Arginine is rare in this binding site, and one such residue on a target helix gives the site its character: a positive charge beside an exposed phenylalanine, in a surface otherwise largely made of small, nonpolar and uncharged polar side chains. The target is a DUF5130 family protein from Actinospica, possibly one domain of it, and the binder is a nanobody. Structures and outcomes alike are computed, not measured: a structure prediction model scores each interface, and the effect of every sequence change is inferred from that score.

Target sequence: MAPGEATVIESAQIQRAIKIAEKRTGLNWSVFVGDLGAEPRAEALARHGALGPAAAESVLLAVDPAKHRLEIVTGSRARKRLDDRSCALAAASMAGTFAVRDLDGGIARGILALVEHVRRG

Starting binder sequence: QVQLVESGGGSVQAGGSLRLSCAASGRTFSIYAMAWFRQAPGKERENVAVINWGDGSTYYAESVKGRFTISRDNAKNTVYLQMNSLKPEDTAVYYCAALEVITTRVRDPSMYAYWGQGTQVTVSS

Backbone model:
């Protein structure tokens, strides 16, 4: 991609999935797509921390499609309702989607699958 | 990283117009939207308008709808805010901001990673 032409992930599918997820769970959902660098978990944690006051109720999907890396980070309150095992299973399922080259659809389906594992306290 | 520089602020009488510009430079690869916020003395920063970087879709605060227009020029990496029919209530520092994540909370200033230094708009009676 050329600098300045931005990365427009024309993300209608992802936006729709986020809206569904927020309505059904009451949690905040965000997606970053881009370079996660050499330490993708550390980068995802930093980006999750930058989500502002609601980070504790937030789920971030951080996707590096070029390197086939995906990290799912949950805030402290979100983690009580969506555990790390469920996130790891969703991440593994979504990795197969990168190979199919339907990135937006794969992310959207991964979000909706995660929603099914969110506990209603 | 991304640097944002606003320009175009100034003083006008009520009913007048101003056009703000926000030039983005640096790595703009991961910008999903750009927005204008404003902050009046003693008040919290509030969203004025948002433009999706890709498809150009827009959002406007109700207080400015019909009077302000956000637009972009991708070739120049620049976002504009055309402000018509200005009122004394529009007096504020106007900030340009850039969004680096996909989110439904595009009006929340805490979601924005990059900010300009601000440009003053003053509307006198």
């Amino acid at each position: 991609m050329a600098p300045g032409e931005a990365t427009v992930i024309e993300s209608a599918q992802i936006q729709r999935a986020i809206k569904i997820a927020e309505k059904r769970t009451g949690l905040n959902w965000s997606v970053f797509v881009g370079d996660l660098g050499a330490e993708p978990r550390a980068e995802a944690l930093a980006r999750h921390g930058a989500l502002g006051p609601a980070a504790a109720e937030s789920v971030l999907l951080a996707v590096d499609p070029a390197k086939h890396r995906l990290e799912i980070v949950t805030g402290s309150r979100a983690r009580k309702r969506l555990d790390d095992r469920s996130c790891a299973l969703a991440a593994a399922s979504m990795a197969g989607t990168f190979a199919v080259r339907d990135l937006d659809g794969g992310i959207a389906r991964g979000i909706l699958a995660l929603v099914e594992h969110v506990r209603r306290g | 990283q991304v640097q944002l520089v606003e320009s175009g602020g100034g003083s006008v009488q009520a009913g007048g117009s101003l056009r703000l510009s926000c030039a983005a430079s640096g790595r703009t690869f991961s910008i999903y939207a750009m927005a204008w916020f404003r902050q009046a003395p003693g008040k919290e920063r509030e969203n004025v308008a948002v433009i999706n970087w890709g498809d150009g879709s827009t959002y406007y605060a109700e207080s400015v709808k019909g009077r302000f227009t956000i637009s972009r020029d991708n070739a120049k990496n620049t976002v504009y805010l055309q402000m018509n029919s200005l009122k004394p209530e529009d007096t504020a520092v106007y900030y340009c901001a850039a969004l680096e994540v996909i989110t439904t909370r595009v009006r929340d200033p805490s979601m924005y990673a990059y900010w300009g230094q601000g440009t003053q708009v003053t509307v006198s009676s």

Both chains are numbered sequentially, without antibody numbering. The arginine is R47 and the phenylalanine F32. Around them lie a strand (N28 to V33), a helix carrying I14, Q15, I18 and E22, and the loop residues T7, I9 and S11. Each mutant is compared with the parent, the best design so far.

## I102P/R105N

The I102P/R105N variant is predicted to bind the target far worse, so the parent stays. Both swaps are in CDR3. In the parent, I102 nestles among target S11, I14, Q15 and V31 and shares a backbone-to-backbone hydrogen bond with V31, while R105 lies against N28. The mutant has no reliable predicted placement. Proline's rigid ring probably disturbs the backbone pairing, though R105N may contribute.

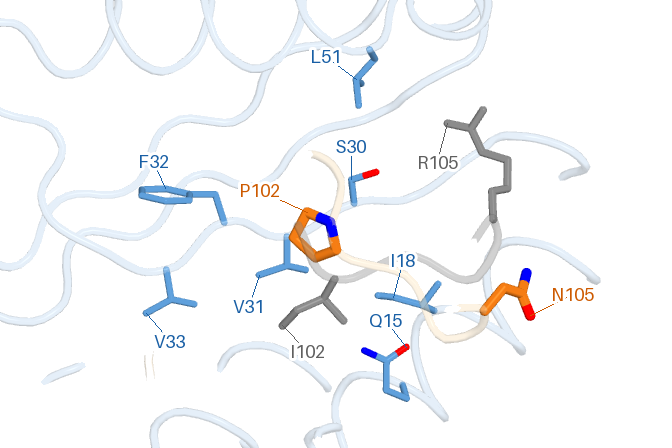
I102P/R105N, with the old side chains in gray, the new ones in orange and target residues including Q15, I18 and V31 in blue. Each close-up shows one of several predicted models, with close polar atoms joined by dashes; a bond that most other predictions lack is treated as absent in the text.

## F29S/S30N

Following F29S/S30N, the modelled complex shows improved binding, and the mutant becomes the parent. Both swaps are in CDR1. F29 makes only slight contact with target A6 and T7, and S29 keeps a trace of it at T7. S30 grazes T7 and F32, whereas N30 settles against F32 as the whole binder shifts. The longer asparagine plausibly helps by covering more of the phenylalanine, but the two swaps are not separated.

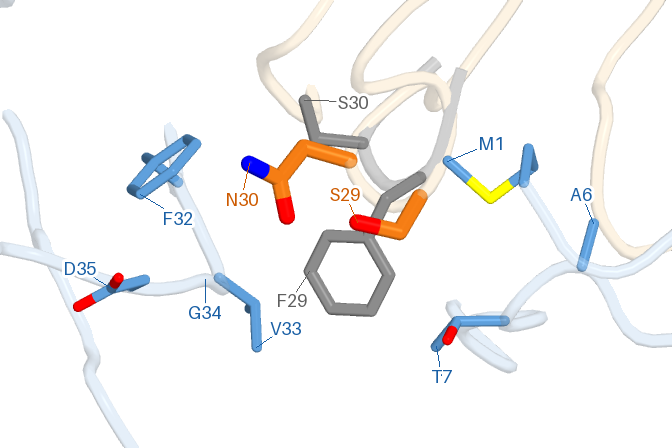
F29S/S30N beside target residues A6, T7, F32 and V33.

## S29N/E100F

For binding to the target, S29N/E100F is predicted to be strongly harmful, and the parent stays. In CDR1, N29 loses the faint touch on T7. In CDR3, E100 forms a salt bridge with target R47; F100 only brushes R47 and F32. The likeliest reason is the lost charge pairing, since phenylalanine cannot neutralize an arginine.

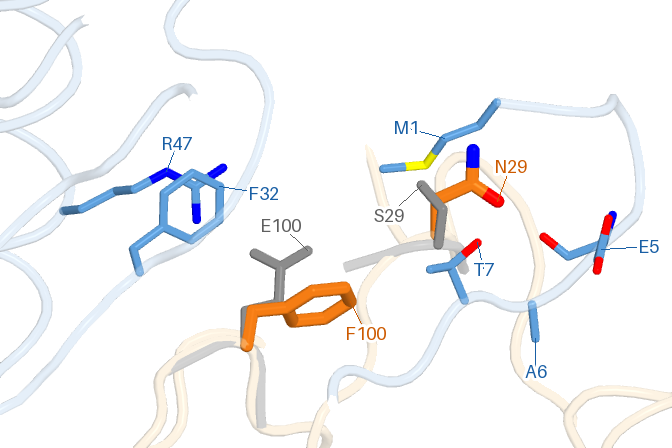
S29N/E100F beside target residues T7, F32 and R47.

## S29R/I102T

S29R/I102T is computed to be highly unfavorable for binding, and the parent is kept. R29 finds no steady partner on the target. T102 keeps the backbone hydrogen bond to V31 and reaches I14 and I18, but gives up side-chain contact with S11, Q15 and V31. The binder shifts, and N30 leaves F32. Threonine is smaller and more polar than isoleucine, which probably suits this nonpolar patch less well.

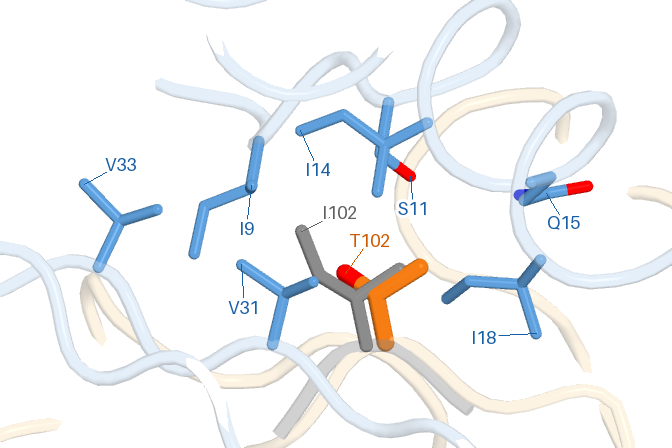
The I102T swap beside target residues S11, I14, I18 and V31.

## V101D/R105V

The V101D/R105V variant is predicted to bind the target far worse, leaving the parent in place. V101 rests against target S30 and R105 against N28, both from CDR3. With the two swaps together, the model finds no dependable pose, so new contacts cannot be read. One plausible factor is that aspartate puts a charge where the parent has a nonpolar side chain.

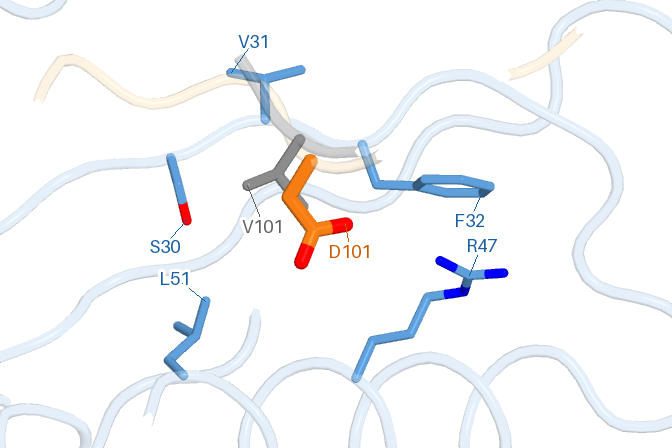
V101D, laid onto the earlier design's pose, beside target residues S30, V31 and F32.

## Y32W/I102D

Following Y32W/I102D, the modelled complex shows severely impaired binding; the parent remains. In this parent, CDR1 residue Y32 hydrogen-bonds to target Q15, and I102 fills its place among S11, I14, Q15 and V31. The mutant's pose is too uncertain to interpret. A charged aspartate beside I14 and V31 is a likely cause, although tryptophan also replaces the tyrosine hydroxyl.

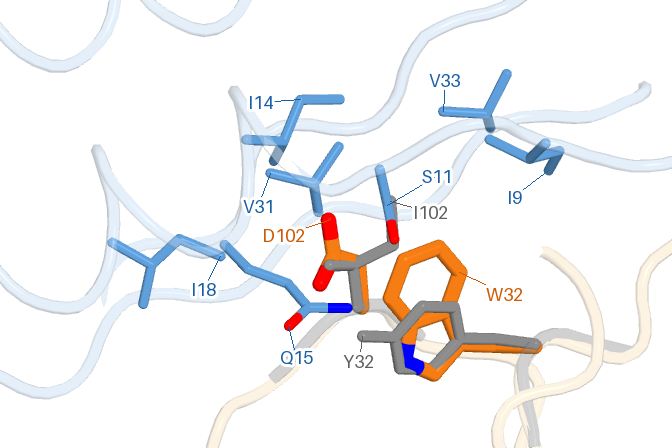
Y32W/I102D, laid onto the earlier design's pose, beside target residues I14, Q15 and V31.

## Y59D/T104Y

For binding to the target, Y59D/T104Y is predicted to be harmful, and the parent stays. Position 59, in CDR2, has no steady target contact before or after. In CDR3, T104 touches I18, K19 and E22 and hydrogen-bonds to E22; Y104 keeps all of this and adds Q15. Elsewhere, V101 gains V31 but I102 loses S11, and binder R27 comes near target R47. Repulsion between those two positive charges may be part of the cost.

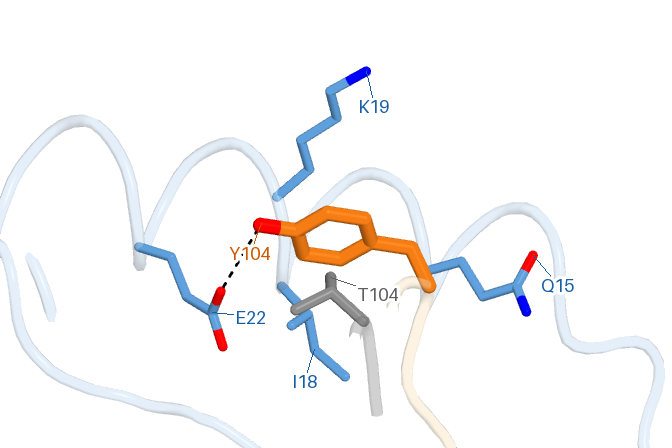
The T104Y swap beside target residues Q15, I18, K19 and E22.

## S29A/T104P

S29A/T104P is predicted to be unfavorable for binding, so the parent carries on. A29 loses the slight touch on T7. P104 still meets I18 and K19 but drops both contact and hydrogen bond with E22. R105 now reaches E22 and V101 reaches V31, while R27 again approaches R47. Proline's side chain cannot hydrogen-bond, so the lost polar link to E22 probably matters.

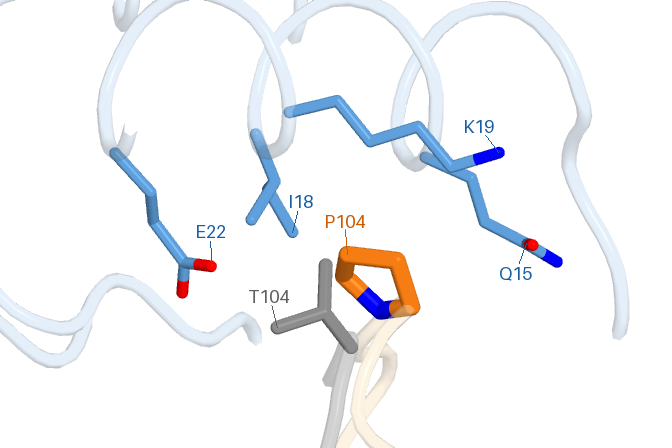
The T104P swap beside target residues Q15, I18, K19 and E22.

## T103M/S110V

The T103M/S110V variant is predicted to bind the target far worse, and the parent is unchanged. Both CDR3 residues are small and sit lightly on the target: T103 by I18, W29 and S30, S110 by A50, L51, G52 and P53. The mutant has no trustworthy pose. Bulkier side chains may crowd these close approaches, but the contacts cannot say which swap does the damage.

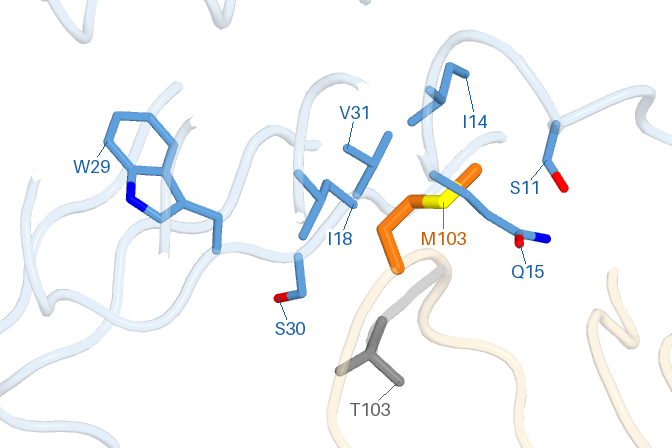
T103M, laid onto the earlier design's pose, beside target residues I18, W29 and S30.

## V101L/M111Y

Following V101L/M111Y, the modelled complex shows improved binding, and this mutant becomes the parent. Both swaps are in CDR3. V101 touches only S30, while L101 covers S30 and F32. Y111 stays against L51, as M111 did. The binder shifts, and T104 gives up I18 and K19. Leucine's extra reach over nonpolar F32 is a reasonable explanation, though M111Y may share the credit.

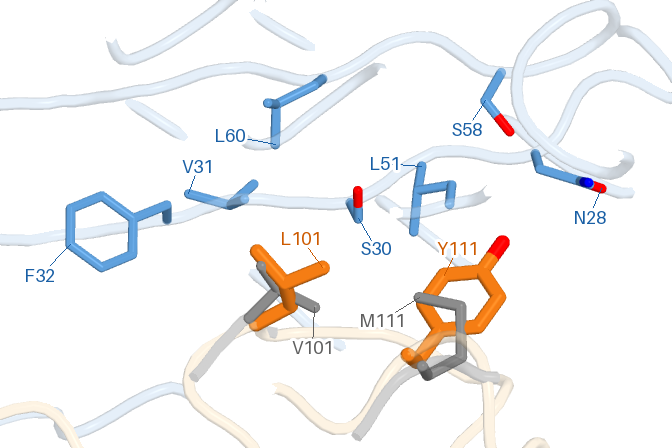
V101L/M111Y beside target residues S30, F32 and L51.

## E100D/I102F

For binding to the target, E100D/I102F is predicted to be harmful; the parent stays. D100 keeps the salt bridge with R47 and the contact with F32. In this parent, I102 touches I9, S11, I14, I18 and V31. F102 gives up I9 and I18, gains V33 and keeps the backbone bond to V31. G54 gains a backbone hydrogen bond to S11, but Y32 loses its bond to Q15. The bulkier aromatic ring probably fits this patch less well.

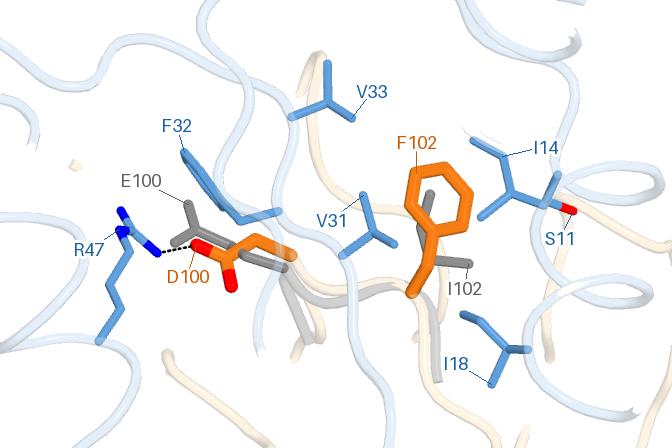
E100D/I102F beside target residues I14, V31, F32 and R47.

## G54K/I102T

G54K/I102T is predicted to be unfavorable for binding, and the parent is retained. In CDR2, G54 has no steady contact and K54 merely grazes T7. T102 holds I14, I18 and the backbone bond to V31, but its side chain leaves I9, S11 and V31. As with the earlier threonine, less nonpolar surface is the probable cost.

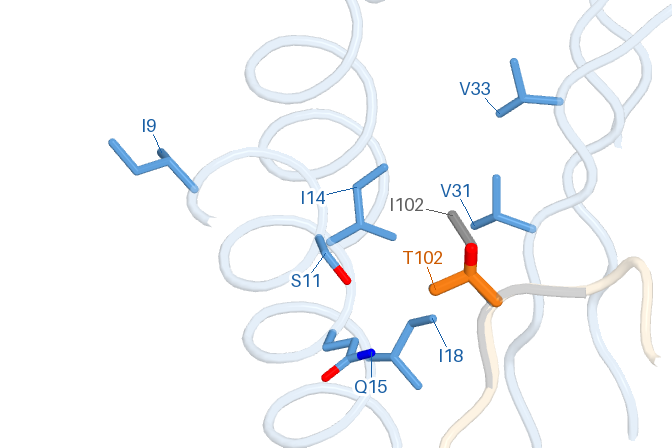
The I102T swap beside target residues I9, S11, I14 and V31.

## T28V/T104Q

The T28V/T104Q variant is predicted to bind about as well as the parent, which stays. Position 28, in CDR1, has no steady contact either way. T104 hydrogen-bonds to E22; Q104 bonds to Q15 instead and touches I18, K19 and E22. T103 adds a backbone hydrogen bond to Q15, while I102 exchanges I18 for Q15. One polar link seems to replace another, which may explain the even result.

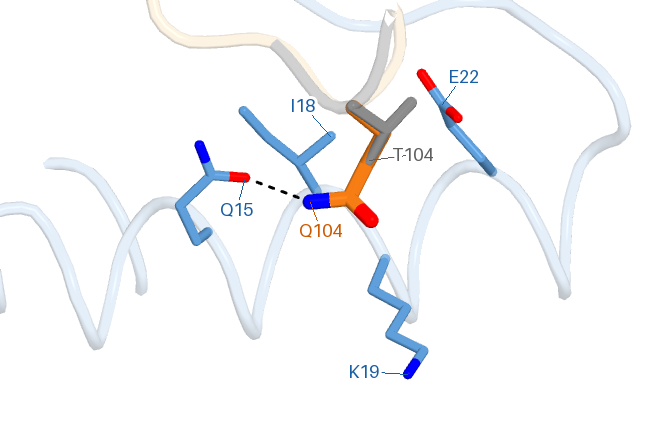
The T104Q swap beside target residues Q15, I18, K19 and E22.

## I31M/E100D

Following I31M/E100D, the modelled complex shows impaired binding, and the parent stays. Position 31, in CDR1, has no steady contact before or after, and D100 keeps both the salt bridge with R47 and the contact with F32. The listed contacts do not explain the loss.

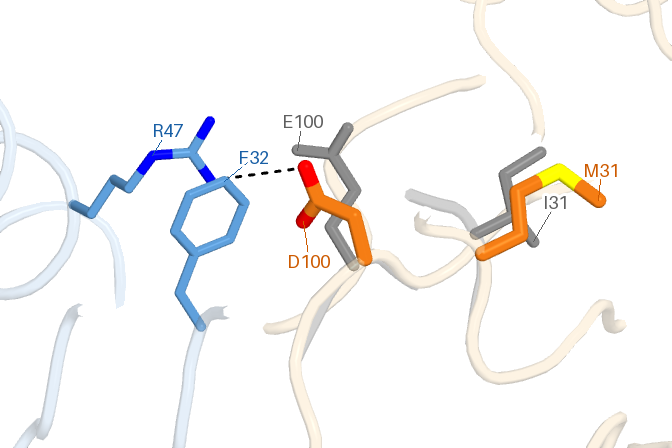
I31M/E100D beside target residues F32 and R47.

## S29A/I102S

For binding to the target, S29A/I102S is predicted to be strongly harmful, so the parent remains. A29 keeps only a faint touch on T7. S102 retains the backbone bond to V31 but none of isoleucine's side-chain contacts, and Y32 moving onto I9 does not make up for it. The small, polar serine probably leaves the nonpolar patch uncovered.

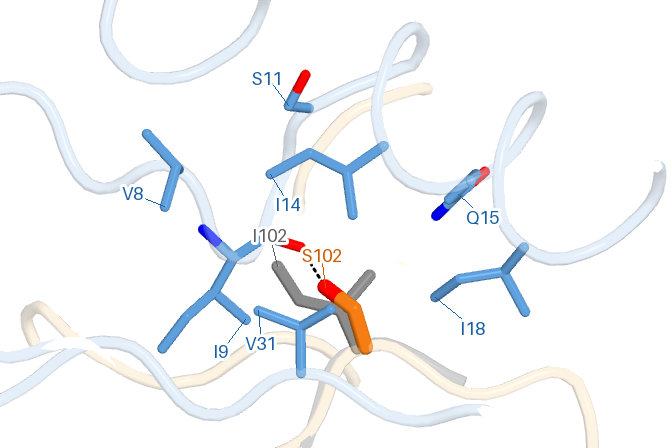
The I102S swap beside target residues I9, S11, I14 and V31.

## E100Y/I102G

E100Y/I102G is computed to be highly unfavorable for binding, and the parent stays. E100 pairs with R47 and lies on F32; I102 covers I9, S11, I14, I18 and V31. The mutant has no reliable pose. It removes a negative charge and a nonpolar side chain together, either of which could plausibly be costly.

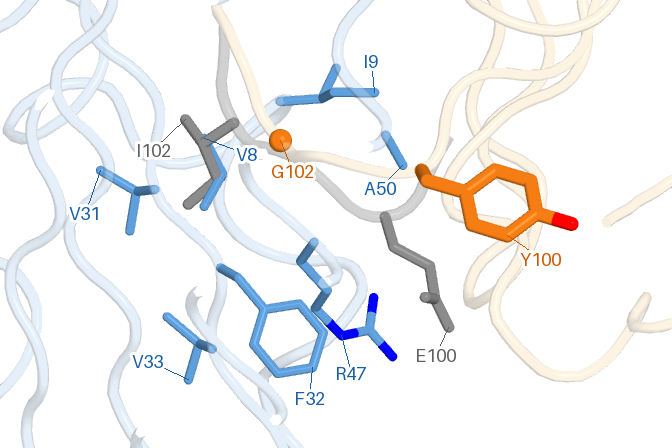
E100Y/I102G beside target residues I9, V31, F32 and R47.

## R27S/N30M

The R27S/N30M variant is predicted to bind the target worse, and the parent is kept. Both swaps are in CDR1. S27 loses a slight contact with D35. M30 trades F32 for T7, I9 and V33, and Y32 moves onto S11, losing its hydrogen bond to Q15; L101 also leaves S30. The lost polar link may outweigh the added nonpolar contact.

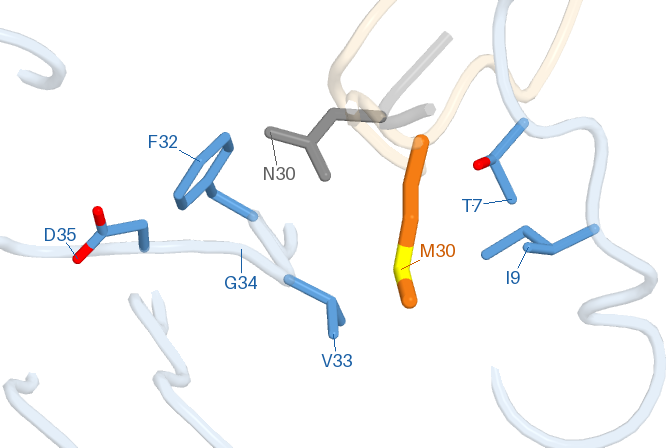
The N30M swap beside target residues T7, I9, F32 and V33.

## The final design

The best design is the V101L/M111Y mutant, which also carries F29S/S30N. It is predicted to bind far better than the starting design, with a confident modelled interface.

Final binder sequence: QVQLVESGGGSVQAGGSLRLSCAASGRTSNIYAMAWFRQAPGKERENVAVINWGDGSTYYAESVKGRFTISRDNAKNTVYLQMNSLKPEDTAVYYCAALELITTRVRDPSYYAYWGQGTQVTVSS

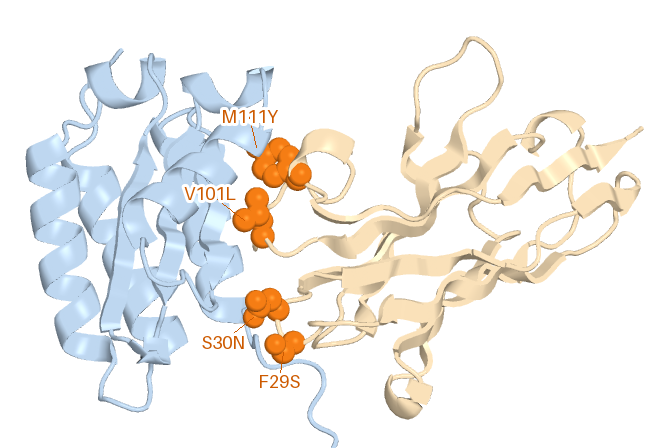
The whole final complex, with the target in pale blue, the binder in pale orange and the side chains that differ from the start as orange spheres.

## What this target wants from a binder

The predictions favor a CDR3 that carries most of the interface. Position 102 needs a midsized nonpolar side chain: isoleucine covers I9, S11, I14, I18 and V31, and every mutant that replaces it scores worse, even when the backbone bond to V31 survives. Each has a second swap, so the size of isoleucine's own share is uncertain. Proline, glycine, small polar residues and acids are best avoided here.

Position 100 favors glutamate, facing R47 and F32. Aromatic replacements coincide with large predicted losses. Aspartate keeps the salt bridge yet appears only in weaker mutants, so its own effect is unclear. Leucine at 101 suits S30 and F32, and tyrosine at 111 sits well on L51, but these two arrive together.

Position 104 wants a polar side chain near E22 and Q15; threonine and glutamine look interchangeable. Arginine at 105 forms a salt bridge with E22 and a hydrogen bond with N28 in the final model, and both mutants lacking it fare much worse, though never through that swap alone. In CDR1, asparagine at 30 suits F32, and Y32 offers a hydrogen bond to Q15. Larger side chains at 103 and 110 carry a risk, but which one matters is unresolved.